# Nanobody substitutions against a bacterial DUF6036 domain-containing protein

Target sequence: MAVPDEPDFAAILARVARALNGGQIPFMVIGGQAVLVHGEPRLTQDIDLTVGLSIDRLPDVLAACDQASLSSLPDDVERFVHETFVLPVADRATGTRVDLIFSETPYEAAAIQRADVIEVAGAAVPFATAEDLLLHKLFAGRPRDIEDAEGIVRRKGGDLDWSYVSTWAEAFSEVPGREEMPAQVARLRRR

Starting nanobody (VHH, numbered sequentially along the chain): QVQLVESGGGLVQPRGSLRLSCAASGFTLRLFDMSWYRQAPGKEREMVSTISGGDGRTNYSDSVKGRFTISRDNAKNTVYLHMNSLKPEDTAVYYCNAYIFNLSPWGQGTQVTVSS

Folding the sequences together gives this model.
């Protein structure tokens, strides 16, 4: 049996982006791959996408994943996605995990529309903006996420649209457990 | 305390109607995608209906299309499920779910029983 190739994240991103774009599925790259674009580079082992569709569109997303040579991981994929809003798949060649997160919230719809389109291995790939990646990291709030948020500010803080970031942080302060986001933004801005 | 509270369940005759309510306390629903799910005894929980936080787009499972209507009233911080033409197969505990990013709070559920 041949040993799987080392992951080529650029090739995987290009395949999934071509398939999602071809299906006219709105999406953006988030998480560690977006940190490589906007923040301080670090090792990342997976790919995370936000998909701007309702979970009832899962069949369309599964068809795109199949075209991109990505296999779903759960035994009962429909139930898993309906309960978690996440479709976990893996690259058939390398086993690299790709998570597709379904969301039609007002914020995510706006963020996807604002995404930065970057050419990756010949494909147009939308990435969350630095501002939206910062908001994602502050919302997630784990220690690594806060480190990533600080790295984005160190790298791009002078160029960030802080009014946009502050406006959404205030909105998110209404979400349980996120009351501190405006204060976190204010602290980061003072750098 | 932060919670979702469903109400409006009860015992109803076939072809009857009920309106379920899901009220949020301790947070506002305006930023969330909202859904109704149900779980019948011995069965797995299934999606019934969704309403997006963005444009208010609604979706329904095939088993309830044309009979159920989801709506939201952000001023009252509440989501509704209007259930018409009820059938014994609709007997279940109905749960409200709110979703944003990686947060997915659930209500405790309200029992709907459709007797023959």
């Amino acid at each position: 049996m041949a040993v799987p190739d080392e992951p080529d994240f650029a090739a995987i991103l290009a395949r999934v982006a071509r398939a999602l774009n071809g299906g006219q599925i709105p999406f953006m790259v988030i998480g560690g791959q977006a940190v490589l674009v906007h923040g301080e580079p670090r090792l990342t082992q997976d790919i995370d996408l936000t998909v701007g569709l309702s979970i009832d569109r899962l069949p369309d997303v599964l068809a795109a994943c199949d075209q991109a040579s990505l296999s779903s991981l759960p035994d009962d994929v429909e139930r898993f996605v309906h309960e978690t809003f996440v479709l976990p798949v893996a690259d058939r060649a390398t086993g690299t995990r790709v998570d597709l997160i379904f969301s039609e919230t007002p914020y995510e719809a706006a963020a996807i529309q604002r995404a930065d389109v970057i050419e990756v291995a010949g494909a147009a790939v939308p990435f969350a903006t630095a501002e939206d990646l910062l908001l994602h990291k502050l919302f997630a709030g784990r220690p690594r996420d806060i480190e990533d948020a600080e790295g984005i500010v160190r790298r791009k803080g002078g160029d960030l649209d802080w009014s946009y970031v502050s406006t959404w942080a205030e909105a998110f302060s209404e979400v349980p457990g996120r009351e501190e986001m405006p204060a976190q933004v204010a602290r980061l801005r003072r750098r | 305390q932060v919670q979702l509270v469903e109400s409006g369940g009860g015992l109803v005759q076939p072809r009857g109607s009920l309106r379920l309510s899901c009220a949020a306390s301790g947070f506002t629903l305006r930023l969330f995608d909202m859904s109704w799910y149900r779980q019948a005894p011995g069965k797995e929980r299934e999606m019934v209906s969704t309403i997006s936080g963005g444009d208010g787009r609604t979706n329904y499972s095939d088993s309830v299309k044309g009979r159920f209507t989801i709506s939201r009233d952000n001023a009252k911080n509440t989501v509704y499920l209007h259930m018409n033409s009820l059938k014994p197969e609709d007997t279940a505990v109905y749960y409200c779910n709110a979703y944003i990013f990686n947060l997915s709070p659930w209500g405790q559920g309200t029992q709907v029983t459709v007797s023959s």

All structures and effects on binding described here are computed predictions, not measurements.

## 1. Leu31Tyr/Gly54Arg

In the starting nanobody, CDR1 Leu31 rests against target Ala171 and Phe172, and CDR2 Gly54 forms a backbone-to-backbone hydrogen bond with target Glu104. Replacing both is predicted to be very harmful, and no reliable complex emerges. Either larger side chain may crowd the interface. The starting design remains the current lead.

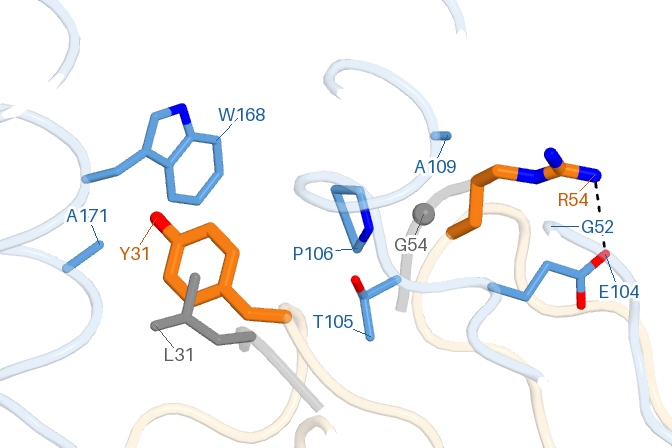
Leu31Tyr/Gly54Arg near target Glu104, Trp168 and Ala171, with old side chains in gray, new ones in orange and target residues in blue. The close-ups each come from a single predicted structure, whose polar contacts are dashed; a bond that most other predictions lack is treated as absent in the text.

## 2. Leu31Tyr/Gly54Tyr

This candidate alters the same contacts, with tyrosine at both positions. The modelled interaction gets much weaker, and the pose is uncertain. The shared Tyr31 could explain both results, but so could the loss of glycine, whose flexibility may let CDR2 meet the target backbone.

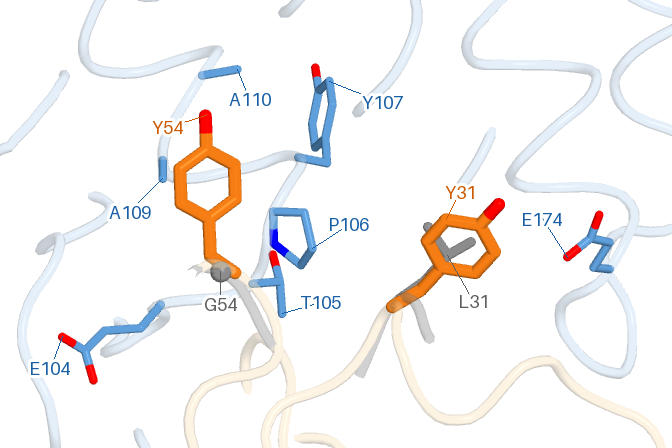
Leu31Tyr/Gly54Tyr laid onto the earlier pose, near target Glu104, Pro106 and Glu174.

## 3. Tyr99Pro

Tyr99, in the binder's CDR3, lies against target Phe85. Proline here is predicted to be very harmful, leaving no dependable pose. It removes the aromatic ring and the backbone NH while restricting the chain, so both packing and loop shape may suffer.

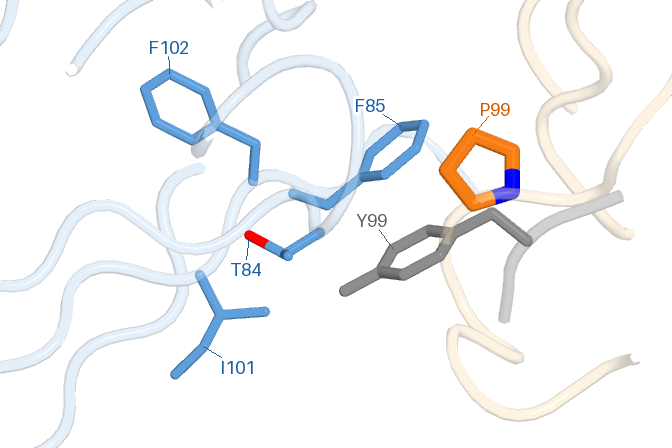
Tyr99Pro laid onto the earlier pose, near target Thr84 and Phe85.

## 4. Tyr99Phe

This substitution removes only the hydroxyl from the ring that meets target Phe85. It is predicted to be harmless, with no clear gain, and is not carried forward. Phe99 keeps the same contact, suggesting that the hydroxyl contributes little.

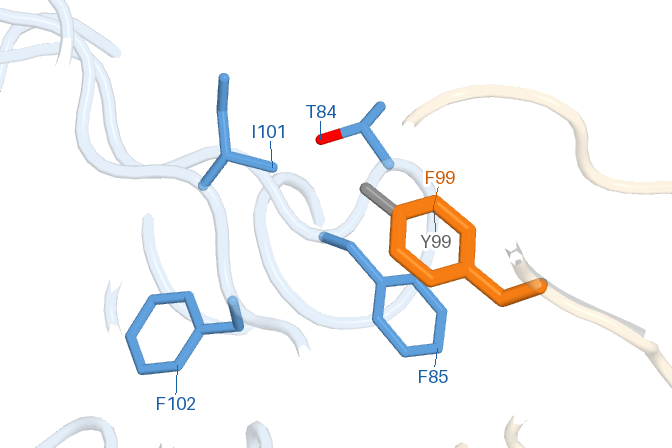
Tyr99Phe near target Thr84 and Phe85.

## 5. Leu31Arg/Gly53Leu

Binder Leu31 contacts target Ala171 and Phe172, while Gly53 in CDR2 only grazes target Glu104 and Pro106. With both replaced, the modelled interaction gets far weaker and the nanobody cannot be placed reliably. A charge on a nonpolar patch or added bulk in the CDR2 turn could be responsible.

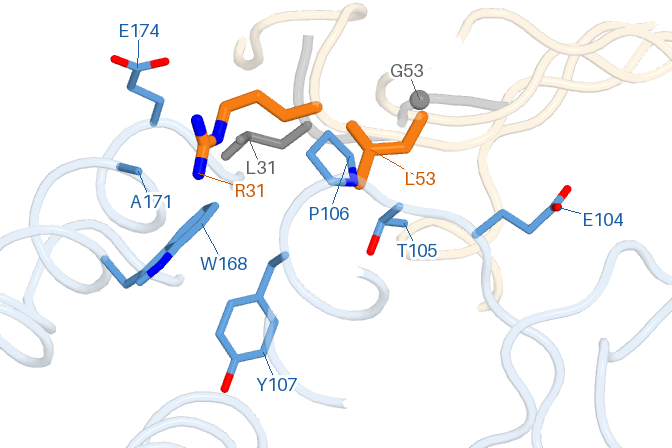
Leu31Arg/Gly53Leu laid onto the earlier pose, near target Glu104, Pro106 and Ala171.

## 6. Phe101Ile

CDR3 Phe101 sits among target Tyr107, Glu108, His136, Phe139 and Phe172. With isoleucine the modelled interaction gets stronger, and this candidate becomes the current lead. Ile101 touches only Tyr107 and Phe139, but neighbouring binder Asn102 gains a hydrogen bond to target Arg178. A smaller hydrophobic side chain may let the loop settle better in this aromatic pocket.

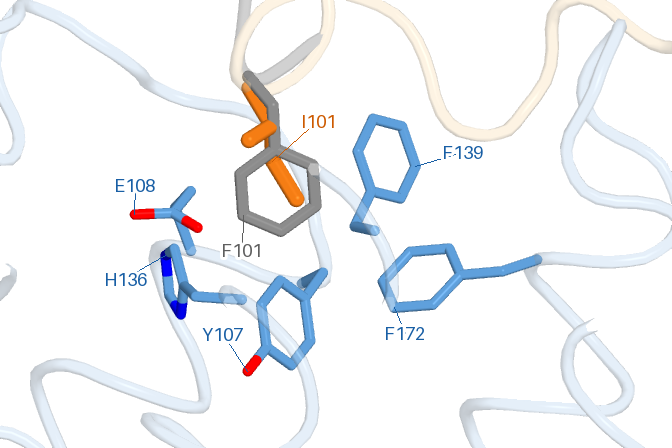
Phe101Ile among target Tyr107, Glu108, His136, Phe139 and Phe172.

## 7. Asp33Tyr

CDR1 Asp33 nestles against target Glu104 and Thr105 and hydrogen-bonds to their backbone. Tyrosine is predicted to be harmful and is not kept. It hydrogen-bonds to target Ser54 and touches Phe85 and Glu104, but the backbone bonds disappear, as do those from binder Gly54 to Glu104 and binder Asn59 to Ser54. The new contacts apparently cannot replace this polar network.

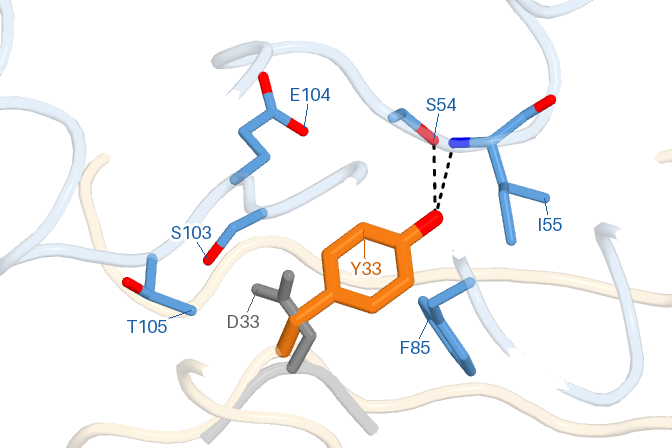
Asp33Tyr near target Ser54, Phe85, Glu104 and Thr105.

## 8. Tyr99Arg

Arginine replaces the binder ring lying on target Phe85. The substitution is predicted to be helpful and joins Ile101 in the current lead. Arg99 still rests on Phe85 and adds hydrogen bonds to the backbone of target Glu83 and Thr84. Its flat guanidinium group plausibly packs like a ring while donating to backbone carbonyls. Elsewhere, binder Tyr37, Ile101 and Asn102 gain contact with target Glu83, His136 and Ala140, respectively, while binder Asn59 loses its hydrogen bond to target Asp56.

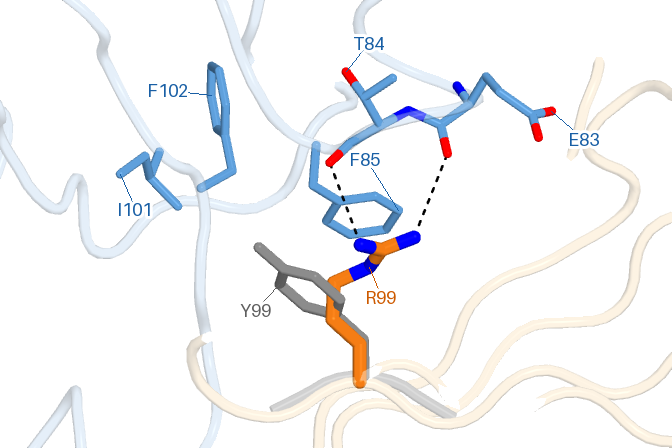
Tyr99Arg near target Glu83, Thr84 and Phe85.

## 9. Arg99Lys

Binder Arg99 contacts target Phe85 and the Glu83–Thr84 backbone, and lysine preserves its charge. The modelled interaction gets much weaker, with no trustworthy pose. Charge alone therefore seems insufficient. Lysine lacks the broad, flat group that arginine, tyrosine and phenylalanine can each present to Phe85.

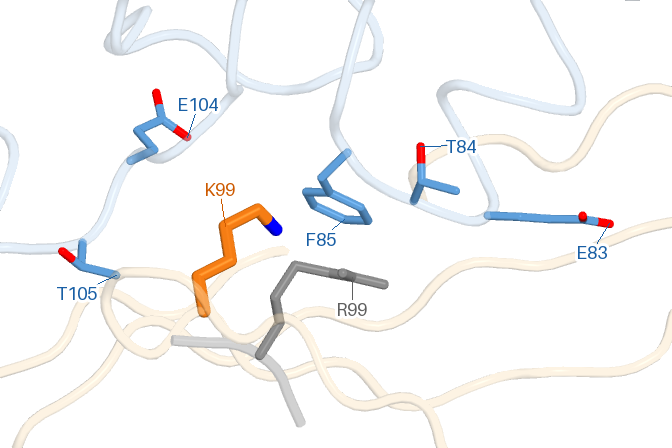
Arg99Lys near target Glu83, Thr84 and Phe85.

## 10. Gly53Ser/Arg99Gln

This candidate changes binder Gly53, at the fringe of target Glu104 and Pro106, together with Arg99 on target Phe85. The pair is predicted to be very harmful, and the pose is unresolved. Glutamine may be too short to stand in for arginine, or the CDR2 turn may need glycine; the effects cannot be separated.

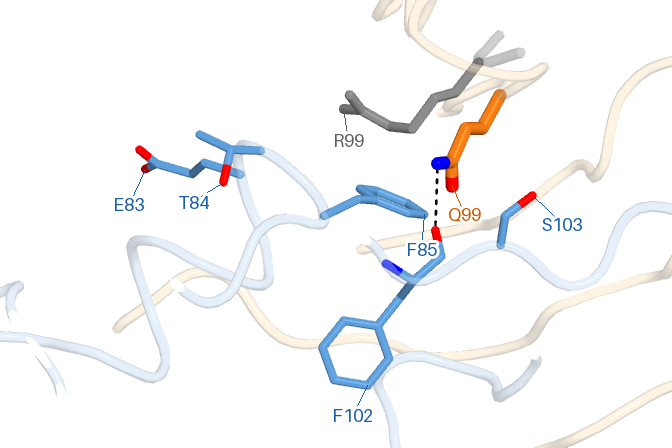
Arg99Gln near target Glu83, Thr84 and Phe85.

## 11. Ile100Leu

CDR3 Ile100 contacts target Thr105, Phe139 and Phe172. Leucine leaves the modelled interaction essentially unchanged, so the current lead stands. Leu100 keeps the same partners, although binder Leu31 slips off target Ala171. This largely hydrophobic site appears to accept either branching pattern.

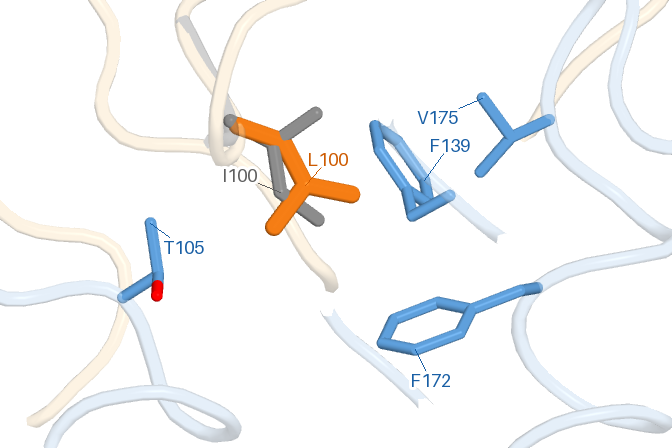
Ile100Leu among target Thr105, Phe139, Phe172 and Val175.

## 12. Ser52Ile/Asn102Arg

CDR2 Ser52 touches target Glu104, and CDR3 Asn102 hydrogen-bonds to target Arg178 and the backbone of Ala140. A far weaker modelled interaction follows, and the pose shifts. Ile52 still touches Glu104, while Arg102 leaves the former partners for target Ile101 and a salt bridge with target Asp48. Binder Tyr37 and Arg45 lose their contacts with target Glu83. Repulsion from Arg178 might redirect Arg102, though Ile52 may also contribute.

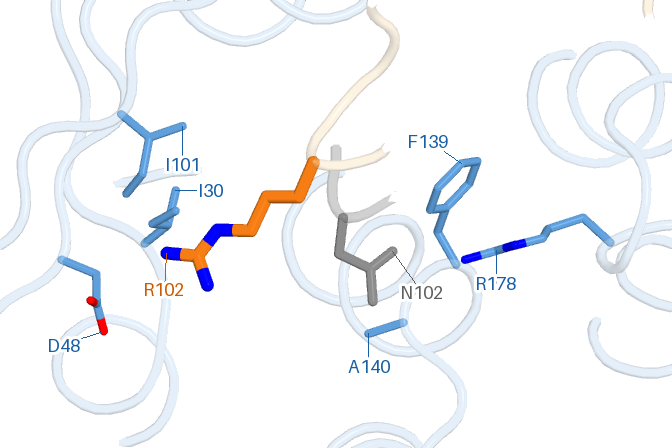
Asn102Arg near target Asp48, Ile101, Ala140 and Arg178.

## 13. Ser35Asp

Ser35, at the end of the binder's CDR1, scarcely reaches target Phe85. Aspartate is predicted to be harmless but brings no advantage and is not adopted. It makes fuller contact with Phe85, yet a carboxylate probably gains little from an aromatic neighbour.

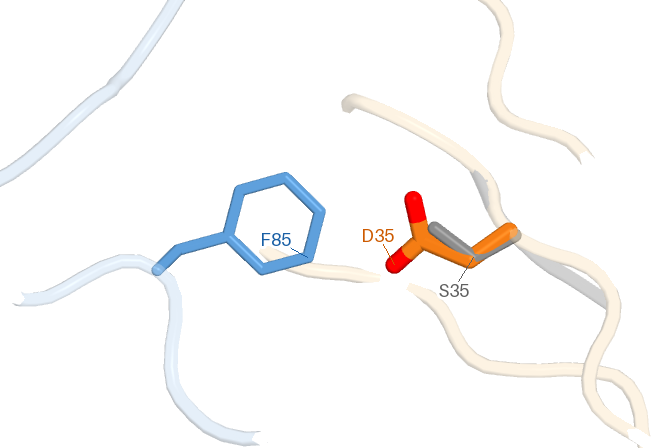
Ser35Asp beside target Phe85.

## 14. Asp33Glu

Glutamate lengthens the binder side chain that bonds to the backbone of target Glu104 and Thr105. The modelled interaction gets weaker, and Asp33 stays. Glu33 reaches target Phe85 and keeps the Glu104 backbone bond, but loses Thr105 and brings its charge close to that of Glu104. The CDR2 backbone bond to Glu104 also moves from Gly54 to Gly53. The extra methylene probably spoils a close fit.

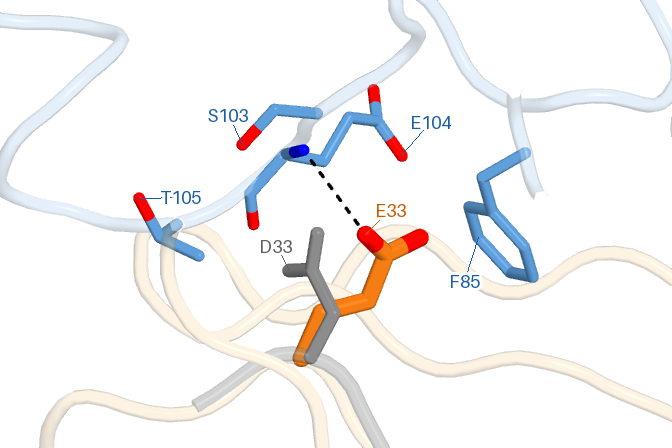
Asp33Glu near target Phe85, Glu104 and Thr105.

## 15. Asp33His

Histidine now replaces the binder carboxylate held against the target Glu104–Thr105 backbone. This is predicted to be very harmful. His33 touches target Phe85 and Glu104 without hydrogen bonding, and binder Gly54 loses its bond to Glu104. Like tyrosine and glutamate, histidine seems unable to match the short reach and bonding geometry of aspartate.

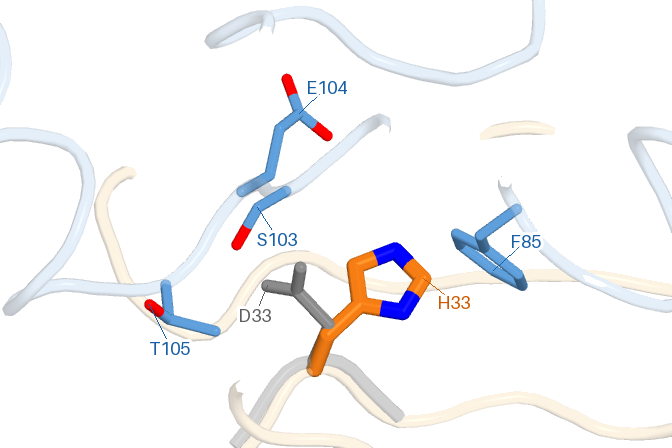
Asp33His near target Phe85, Glu104 and Thr105.

## 16. Asn59Val/Ile101Leu

CDR2 Asn59 hydrogen-bonds to target Ser54 and touches Asp56, while CDR3 Ile101 contacts target Tyr107, His136 and Phe139. Together the substitutions make the modelled interaction stronger, and both enter the current lead. Val59 keeps only the Asp56 contact. Leu101 adds target Glu108 to its partners, and binder Ile100 gains target Val175. Leucine may fill the pocket better without the bulk of phenylalanine, but neither substitution can be credited alone.

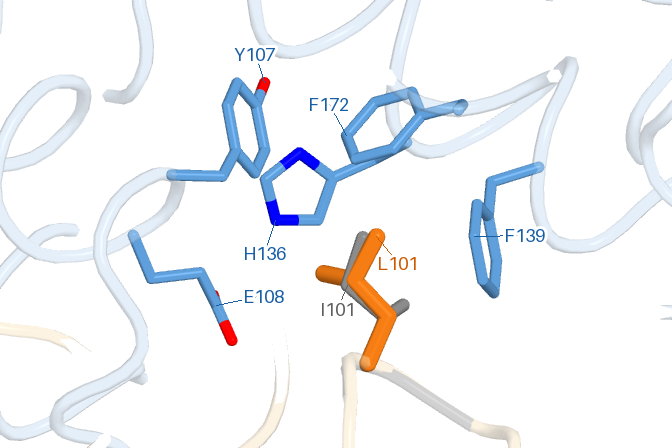
Ile101Leu among target Tyr107, Glu108, His136 and Phe139.

## 17. Phe27Thr

CDR1 Phe27 leans on target Pro176. Threonine makes no appreciable difference to the modelled interaction and is not retained. It keeps that contact and hydrogen-bonds to the backbone of target Glu174. However, binder Arg99 loses its bond to target Thr84, and binder Ile100 loses target Thr105 and Val175, so gains and losses may cancel.

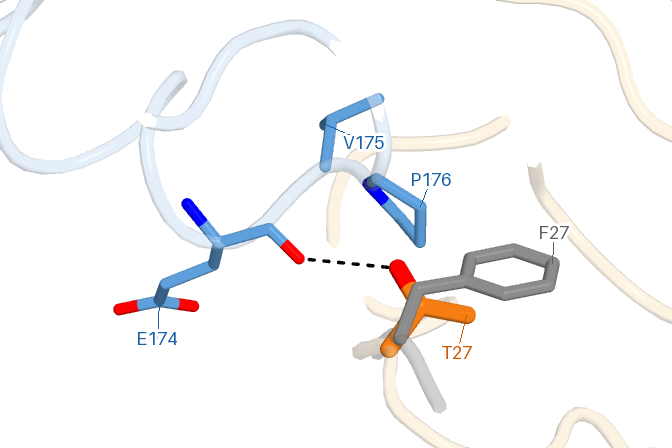
Phe27Thr near target Glu174, Val175 and Pro176.

## 18. Ser52Arg/Asn102Ala

Binder Ser52 lies against target Glu104, and Asn102 touches target Ala140 and hydrogen-bonds to Arg178. The double substitution is predicted to be very harmful, yielding no credible pose. Alanine cannot make the side-chain hydrogen bond, and arginine may be too large at position 52 despite the nearby acid. As in candidate 12, either position could be responsible.

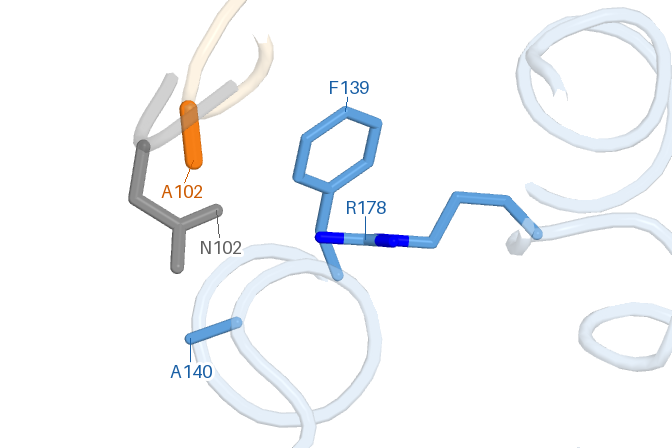
Asn102Ala near target Phe139, Ala140 and Arg178.

## Final design and what the predictions favor

The best design is candidate 16, which differs from the start by Asn59Val/Tyr99Arg/Phe101Leu. Its modelled interaction is much stronger than the starting one, and its interface is predicted with confidence.

Final sequence: QVQLVESGGGLVQPRGSLRLSCAASGFTLRLFDMSWYRQAPGKEREMVSTISGGDGRTVYSDSVKGRFTISRDNAKNTVYLHMNSLKPEDTAVYYCNARILNLSPWGQGTQVTVSS

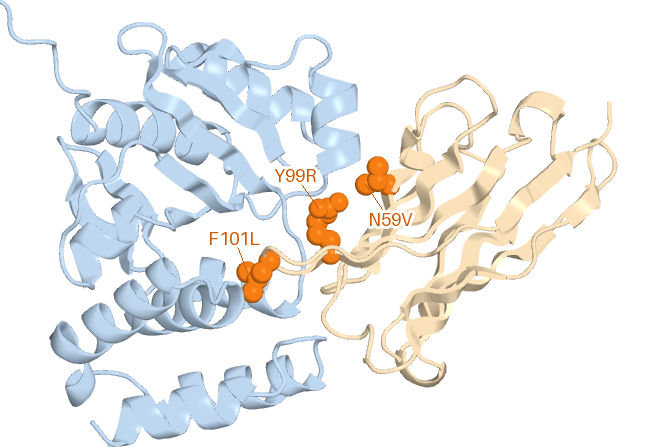
The final complex, with the target in pale blue, the binder in pale orange and side chains that differ from the start as orange spheres.

The predictions favor a CDR3 that fits medium-sized aliphatic side chains against the target's aromatic patch. Isoleucine or leucine suits binder position 100, against target Phe139 and Phe172, and is preferred to phenylalanine at position 101, against target Tyr107 and Phe139. At binder position 99, arginine does best, combining packing on target Phe85 with hydrogen bonding to the adjacent backbone. Tyrosine and phenylalanine are tolerated there, whereas lysine and proline should be avoided.

The target's Glu104–Thr105 backbone is best served by the short carboxylate of binder Asp33; the larger replacements tried all fare worse. Binder Leu31, Ser52, Gly53, Gly54 and Asn102 are prudent to keep, since every candidate changing them is predicted to bind much more weakly, although each was changed only alongside another residue. Binder positions 27 and 35 are more permissive, and valine is accommodated at 59.

The final model also has salt bridges from binder Arg30, Glu44, Arg45 and Arg57 to target Glu174, Arg79, Glu83 and Asp56, respectively, whose importance is untested. Overall, the predictions favor close fit and preserved backbone hydrogen bonds over added bulk or charge alone.